User: What does this starting design look like against its target, Staphylococcus DNA polymerase III subunit delta?

Target: MSNHIFTVYGEVPELVEKKTKEIVNDYLGQEIDDFNYVKYNLYESDLTPIIEETLTMPYFSDKKAIVVKNSYVFTGEKFSKDVKHNSDELIKFLEKYDGENLIIFEVYQSKLDERKKLTKTLKKNAQLKKIEQMSEKELKHWIKNTLNNNYKDIK

Starting minibinder: SIKKPLKIAMNKLQAEIYDALEKLEKAKDEEDKEKYIEALEELLEELDKLSEALEKVEEEEEQ

Co-folded model of the target and the binder:
Amino acid sequence: MSNHIFTVYGEVPELVEKKTKEIVNDYLGQEIDDFNYVKYNLYESDLTPIIEETLTMPYFSDKKAIVVKNSYVFTGEKFSKDVKHNSDELIKFLEKYDGENLIIFEVYQSKLDERKKLTKTLKKNAQLKKIEQMSEKELKHWIKNTLNNNYKDIK
Amino acid sequence: SIKKPLKIAMNKLQAEIYDALEKLEKAKDEEDKEKYIEALEELLEELDKLSEALEKVEEEEEQ
């Protein structure tokens, strides 16, 4: 299991993105810029350039983080036509990657497709971060409790 | 239908709430604490409004 391969997945994209930024900031230890941070979208990009980017050592920075948005390939979702992805290439990458660059796959579903070899390979080699969300009732309760506790502190 | 825009707004609002809660927890001075307390009060009002709007839309779809 690599310390440099993560998957962040859940139903609320904004919460997934928030967690991704936390992981990236913790890894980089410095401000995100154009040299240490690269985003891809699997609805728009092939896997090959993403893998090549991840395998390439950063030139103008000490560390580099790659975020792969809309990583639907790990789910049952089918995406027609504009981009085809080679699962075998990604499987080989996940099995063999031992580099220092951080790569994070974002999945905007709470269910991964456990039947796929690709997903099984991901689970063996990546750290998985499932994003749970509270119900609206639970969230209101948490806000109200937090406010009540801090009104007493702030006085 | 306005259901999709309301759900998108709810998702964004929830992320703002989590962020404000985290920042309040980490705040060390009273000026920052008061800032995030005020933000949470506003966010709670927005949460109530969006929750109500979503309930109305879902009731109309069931009819």

Reply: All structures and binding effects here are inferred by computation, not observed. Two binder helices lie against the target's Leu139, Trp142, Ile143 and Leu147. The first also reaches target Leu15 and Met134. Binder Glu22 and Asp48 form salt bridges with target Lys18 and Lys140, respectively.

User: The first trial mutates the binder with Asp19Glu, Glu30Tyr and Leu40Trp. What happens?

Reply: Predicted affinity is much lower, and no reliable pose emerges. Positions 19 and 30 only graze the target, whereas Leu40 sits against target Ile143 and Leu147, where tryptophan may be too bulky. The starting design remains the running best.

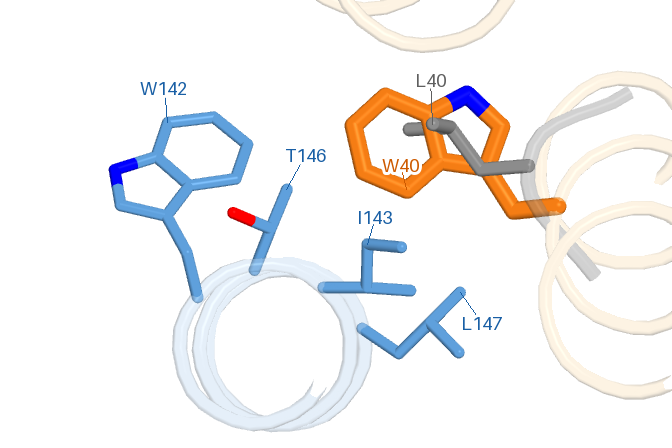
Leu40Trp near target Ile143 and Leu147, with old side chains gray, new ones orange and target residues blue. Dashes in these pictures mark polar contacts in a single prediction; the description keeps to bonds found in a majority of the models.

User: What about Ile37Asn and Leu44Phe?

Reply: Computed binding goes down, so both are dropped. Polar Asn37 loses isoleucine's contact with target Tyr151. Phe44 keeps leucine's neighbors, target Lys140, Ile143 and Lys144, though it may fit them differently.

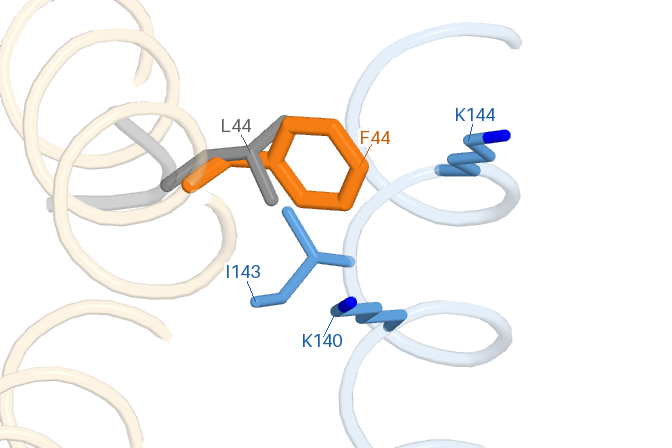
Leu44Phe beside target Lys140, Ile143 and Lys144.

User: And Tyr18Glu, Ile37Ala and Ser51Ala?

Reply: This set underperforms in silico. Glu18 loses tyrosine's contact with target Leu139 and its hydrogen bond to the target's Met134 backbone. Little Ala37 hardly reaches the target, and Ala51 cannot hydrogen-bond to target Glu136.

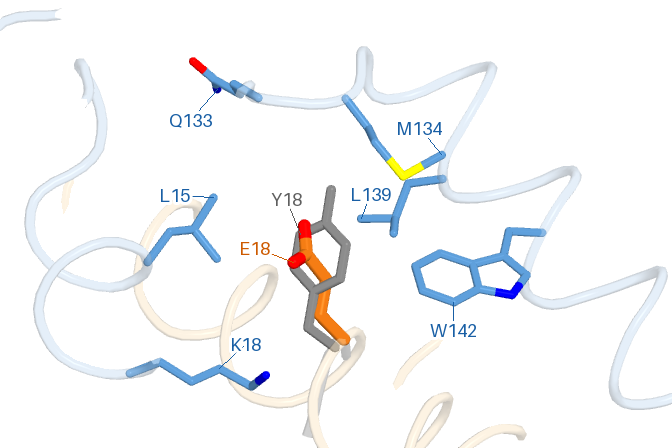
Tyr18Glu near target Leu15, Met134 and Trp142.

User: How do Met10Leu, Leu21Ile, Lys33Gln and Glu41Leu fare?

Reply: Predicted affinity is higher, making this the running best. Leu10 adds contacts with target Ser135 and Leu139, Gln33 meets target Tyr151, and Ile21 stays on target Trp142 and Thr146. Leu41 gives up a hydrogen bond to Tyr151 but offers target Leu147 a nonpolar partner. Binder Gln14 also gains hydrogen bonds to the target backbone. No single mutation can be credited.

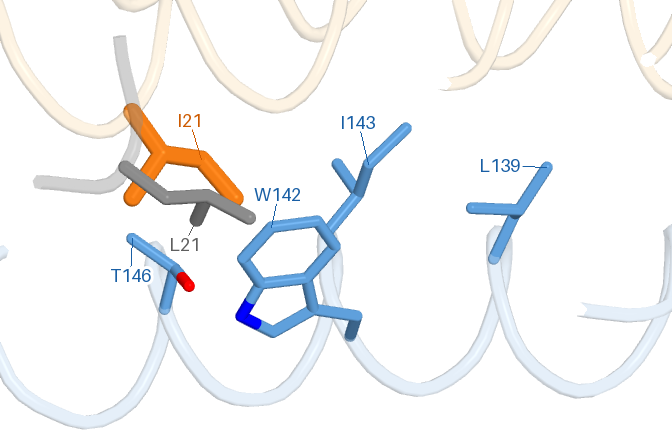
Leu21Ile beside target Trp142 and Thr146.

User: What comes of Lys7Asn, Ile17Thr and Leu40Tyr?

Reply: They are predicted to be very harmful, leaving the placement uncertain. Ile17 covers target Leu139, Trp142 and Ile143, a greasy surface that probably suits threonine poorly. Tyr40 again puts a large ring in leucine's place.

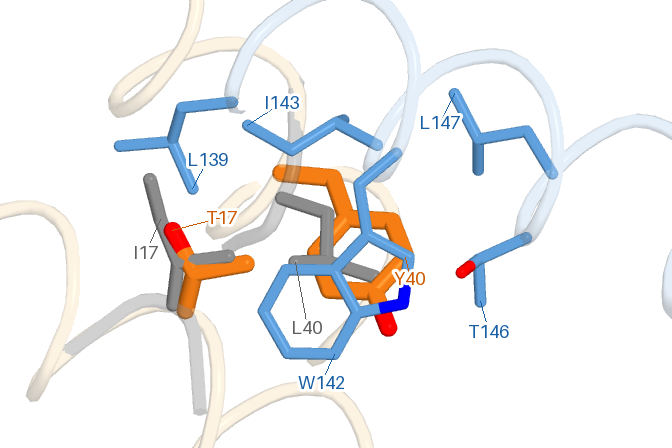
Ile17Thr and Leu40Tyr near target Trp142, Ile143 and Leu147.

User: What do Gln14Glu and Tyr18His do?

Reply: Computed binding goes up, and both join the running best. Binder Glu14 keeps the hydrogen bond to the target's Met134 backbone but loses that to Glu132. The smaller His18 ring still rests on target Leu15 and Trp142. These contacts do not readily explain the gain.

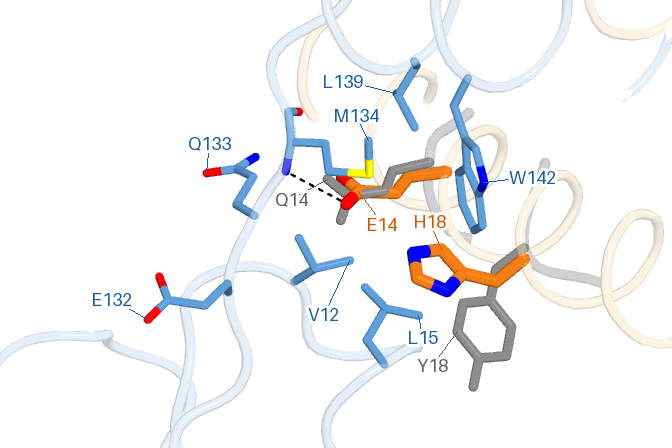
Gln14Glu and Tyr18His near target Leu15, Met134 and Trp142.

User: And Ala15Val, Asp19Asn and Glu34Asp?

Reply: The trio outperforms in silico and becomes the running best. The larger Val15 adds nonpolar contact with target Leu15, Asn19 hydrogen-bonds to target Lys18, and binder Glu14 gains a hydrogen bond to target Gln133. Any of these may help. Position 34 has no lasting contact either way.

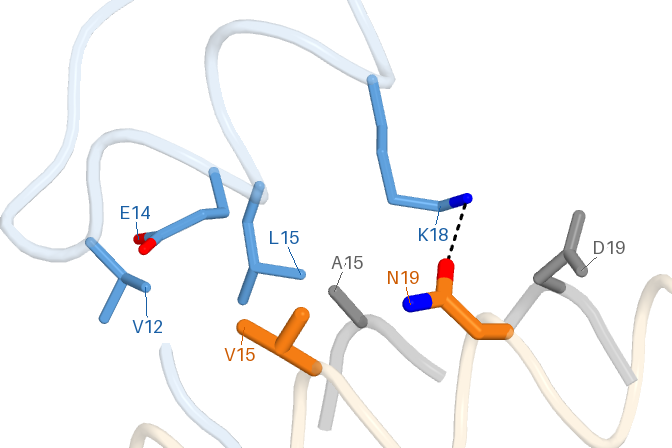
Ala15Val and Asp19Asn near target Leu15 and Lys18.

User: What about Glu14Gln, Leu40Gln and Leu41Phe?

Reply: Computed binding goes down sharply, with no dependable pose, so the running best stands. Both leucines touch target Leu147, and a polar amide and a bulky ring may disrupt that hydrophobic patch.

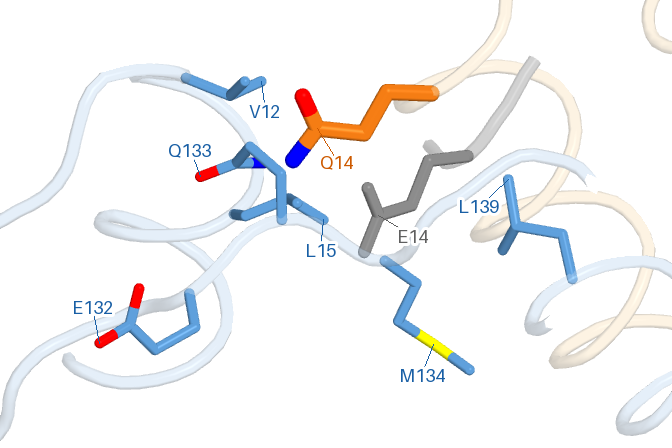
Glu14Gln, overlaid on the earlier pose, near target Gln133 and Met134.

User: How about Glu14Leu, Ile21Arg, Leu24Ala and Leu47Met?

Reply: Predicted affinity is far lower, and the binder finds no clear position. Leucine cannot make the side-chain hydrogen bonds of binder Glu14, and arginine brings charge to Ile21's spot against target Trp142. Either could contribute.

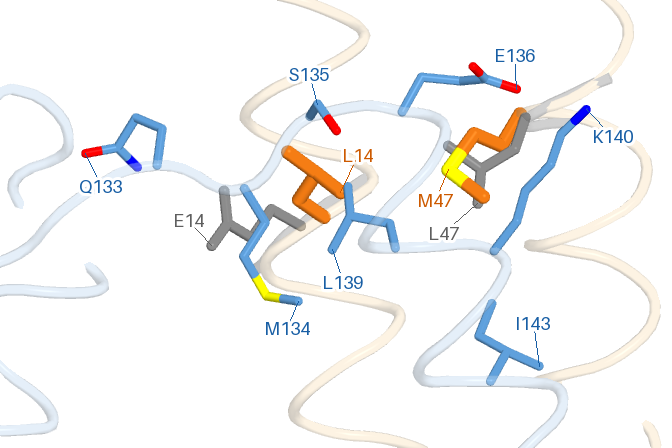
Glu14Leu and Leu47Met, overlaid on the earlier pose, near target Met134 and Leu139.

User: What follows from Glu22Leu, Leu24Phe and Leu44Val?

Reply: The variant underperforms badly in silico, without a trustworthy pose. Leu22 cannot form the salt bridge to target Lys18, Phe24 adds bulk near target Tyr151, and Val44 may be too short to reach target Ile143.

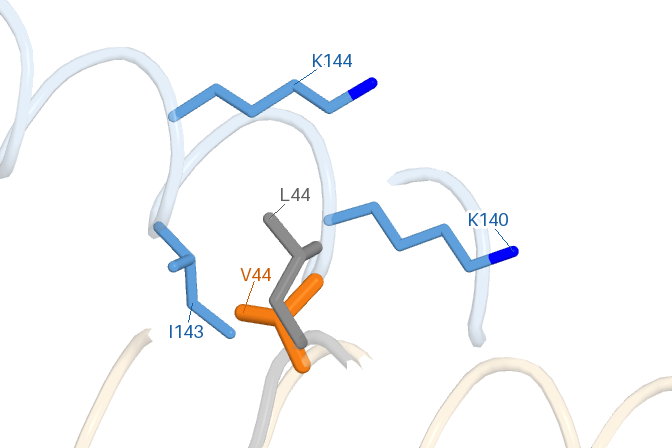
Leu44Val beside target Lys140, Ile143 and Lys144.

User: And Ile17Met, Asn19Glu, Glu22Tyr and Ile37Asp?

Reply: Together they are predicted to be strongly harmful, and the pose is unresolved. Both polar partners of target Lys18 change, while Asp37 puts charge where isoleucine meets target Leu147 and Tyr151, which is probably costly.

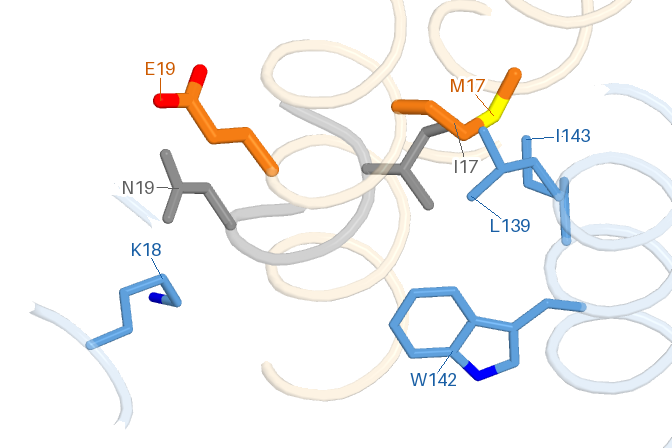
Ile17Met and Asn19Glu, overlaid on the earlier pose, near target Lys18 and Trp142.

User: What happens with Glu14Gln, Val15Met, Ile17Val and Ile37Phe?

Reply: Predicted affinity is much lower. Met15 loses target Leu15, Phe37 loses target Lys152, and binder His18 and Asn19 both part from target Lys18. Gln14 still hydrogen-bonds and Val17 keeps isoleucine's neighbors, so the contacts only partly explain so large a drop.

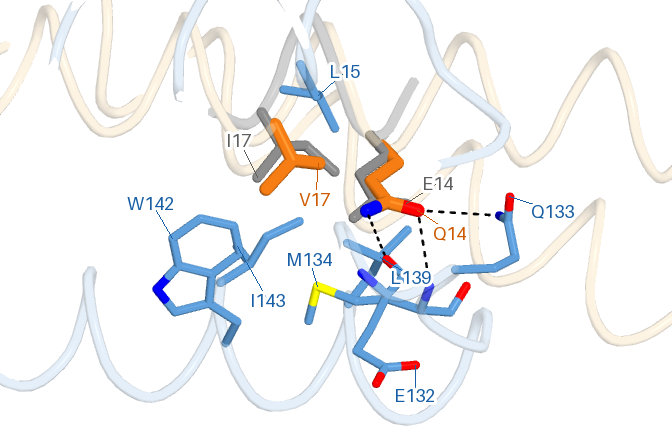
Glu14Gln and Ile17Val near target Met134, Leu139 and Trp142.

User: And Val15His, Ile17Met and Ile37Gln?

Reply: Computed binding goes down steeply, and no convincing complex forms. Three branched hydrophobic side chains give way to polar or more flexible ones, plausibly loosening the fit around target Leu15, Trp142 and Leu147.

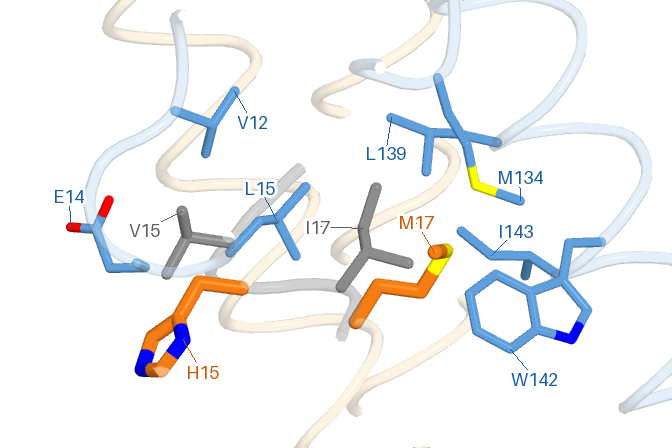
Ile17Met and Val15His near target Leu15 and Trp142.

User: What about Gln33Tyr, Leu44Asn and Ser51Met?

Reply: This combination is predicted to be very harmful, with its placement in doubt. Positions 33 and 51 grow bulkier, and polar Asn44 is a likely poor match for target Ile143 and the carbon stems of Lys140 and Lys144.

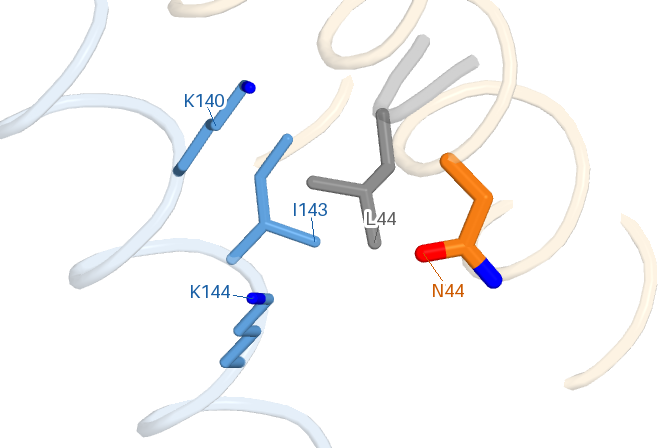
Leu44Asn, overlaid on the earlier pose, beside target Lys140, Ile143 and Lys144.

User: How do Glu14Asn, Asp48Gln and Ser51Leu fare?

Reply: Predicted affinity is far lower, and no pose is credible. The shorter Asn14 may miss target Gln133 and Met134, while neutral Gln48 cannot keep the salt bridge to target Lys140.

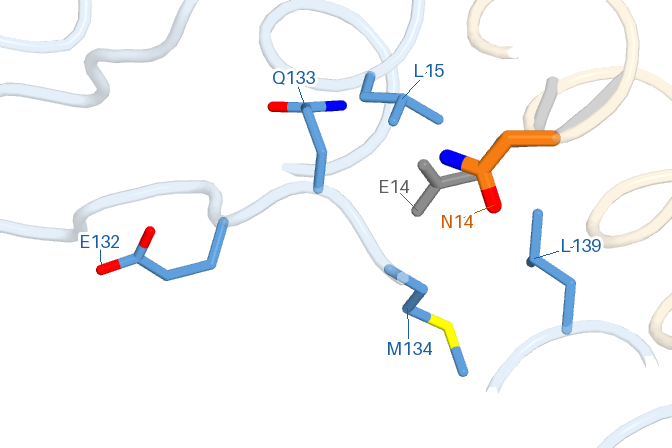
Glu14Asn, overlaid on the earlier pose, near target Gln133 and Met134.

User: And Lys7Tyr, Ile37Val, Leu44Phe and Asp48Gly?

Reply: They underperform heavily in silico, with no settled pose. Gly48 removes the partner of target Lys140 and may weaken the binder's second helix, where hydrophobic positions 37 and 44 also change size.

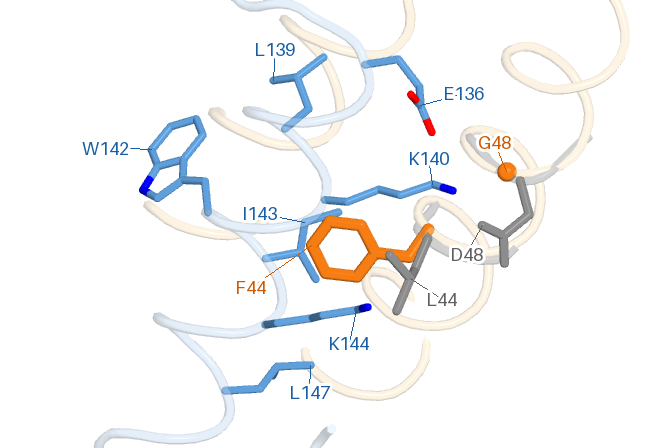
Leu44Phe and Asp48Gly, overlaid on the earlier pose, near target Lys140 and Ile143.

User: What do Glu14Gln, His18Ser and Glu22Asp do?

Reply: Computed binding goes down. Small Ser18 keeps target Trp142 but loses Leu15 and Lys18. The shorter Asp22 forfeits its salt bridge to Lys18, and binder Asn19 loses its hydrogen bond there. Gln14 adds a backbone hydrogen bond to target Glu132 but drops that to Gln133.

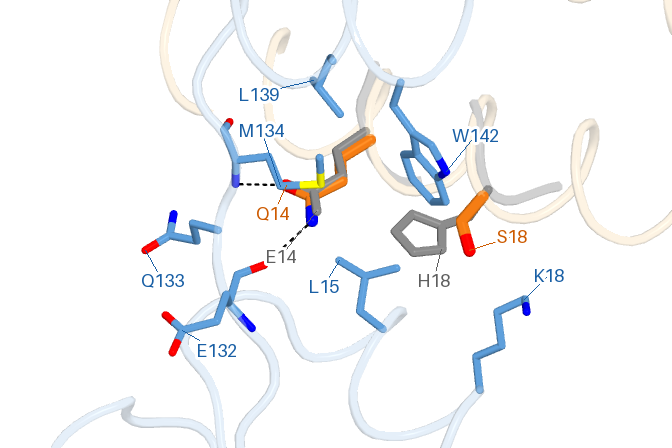
Glu14Gln and His18Ser near target Leu15, Lys18 and Met134.

User: And Ile21Val with Leu47Phe?

Reply: Predicted affinity is much lower. Val21 still touches target Trp142 and Thr146, but Phe47 loses target Lys140. Distant contacts with target Met134 and Lys152 also go, suggesting that the altered sizes shift the binder.

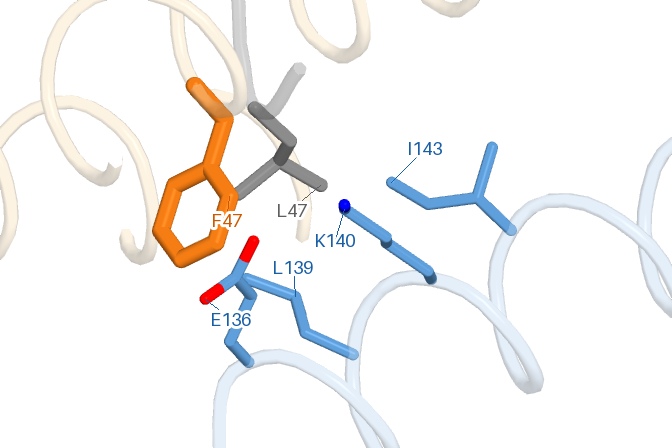
Leu47Phe near target Glu136, Leu139 and Lys140.

User: Which design is best overall?

Reply: The one from the seventh trial, with far higher predicted affinity than the start and a confidently modelled interface. It carries Met10Leu, Gln14Glu, Ala15Val, Tyr18His, Asp19Asn, Leu21Ile, Lys33Gln, Glu34Asp and Glu41Leu.

Final sequence: SIKKPLKIALNKLEVEIHNAIEKLEKAKDEEDQDKYIEALLELLEELDKLSEALEKVEEEEEQ

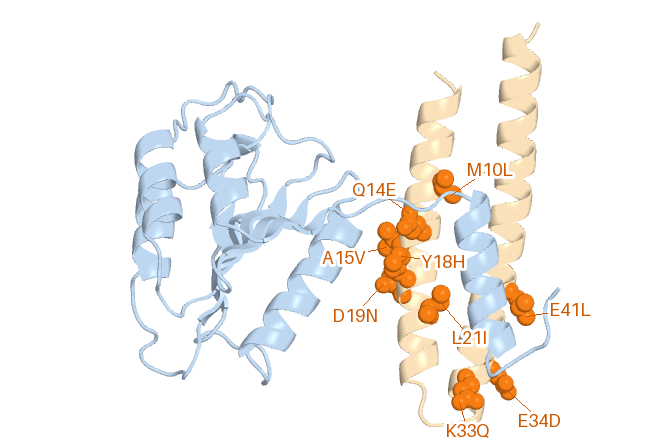
The final complex, with the target pale blue, the binder pale orange and side chains that differ from the start as orange spheres.

User: So what does this target want from a binder?

Reply: The predictions favor medium-sized aliphatic side chains along the target helix from Leu139 to Leu147: isoleucine at binder positions 17, 21 and 37, and leucine at 40, 41, 44 and 47. Near target Leu15, they favor valine at 15 and a histidine ring at 18.

Polar partners surround this core. Binder Glu14 hydrogen-bonds to target Gln133 and the Met134 backbone, Asn19 and Glu22 engage target Lys18, and Asp48 pairs with target Lys140.

Because mutations come in groups, individual preferences remain inferences. The pattern argues against putting large rings, polar groups or shorter side chains in the aliphatic core, and against removing either salt bridge.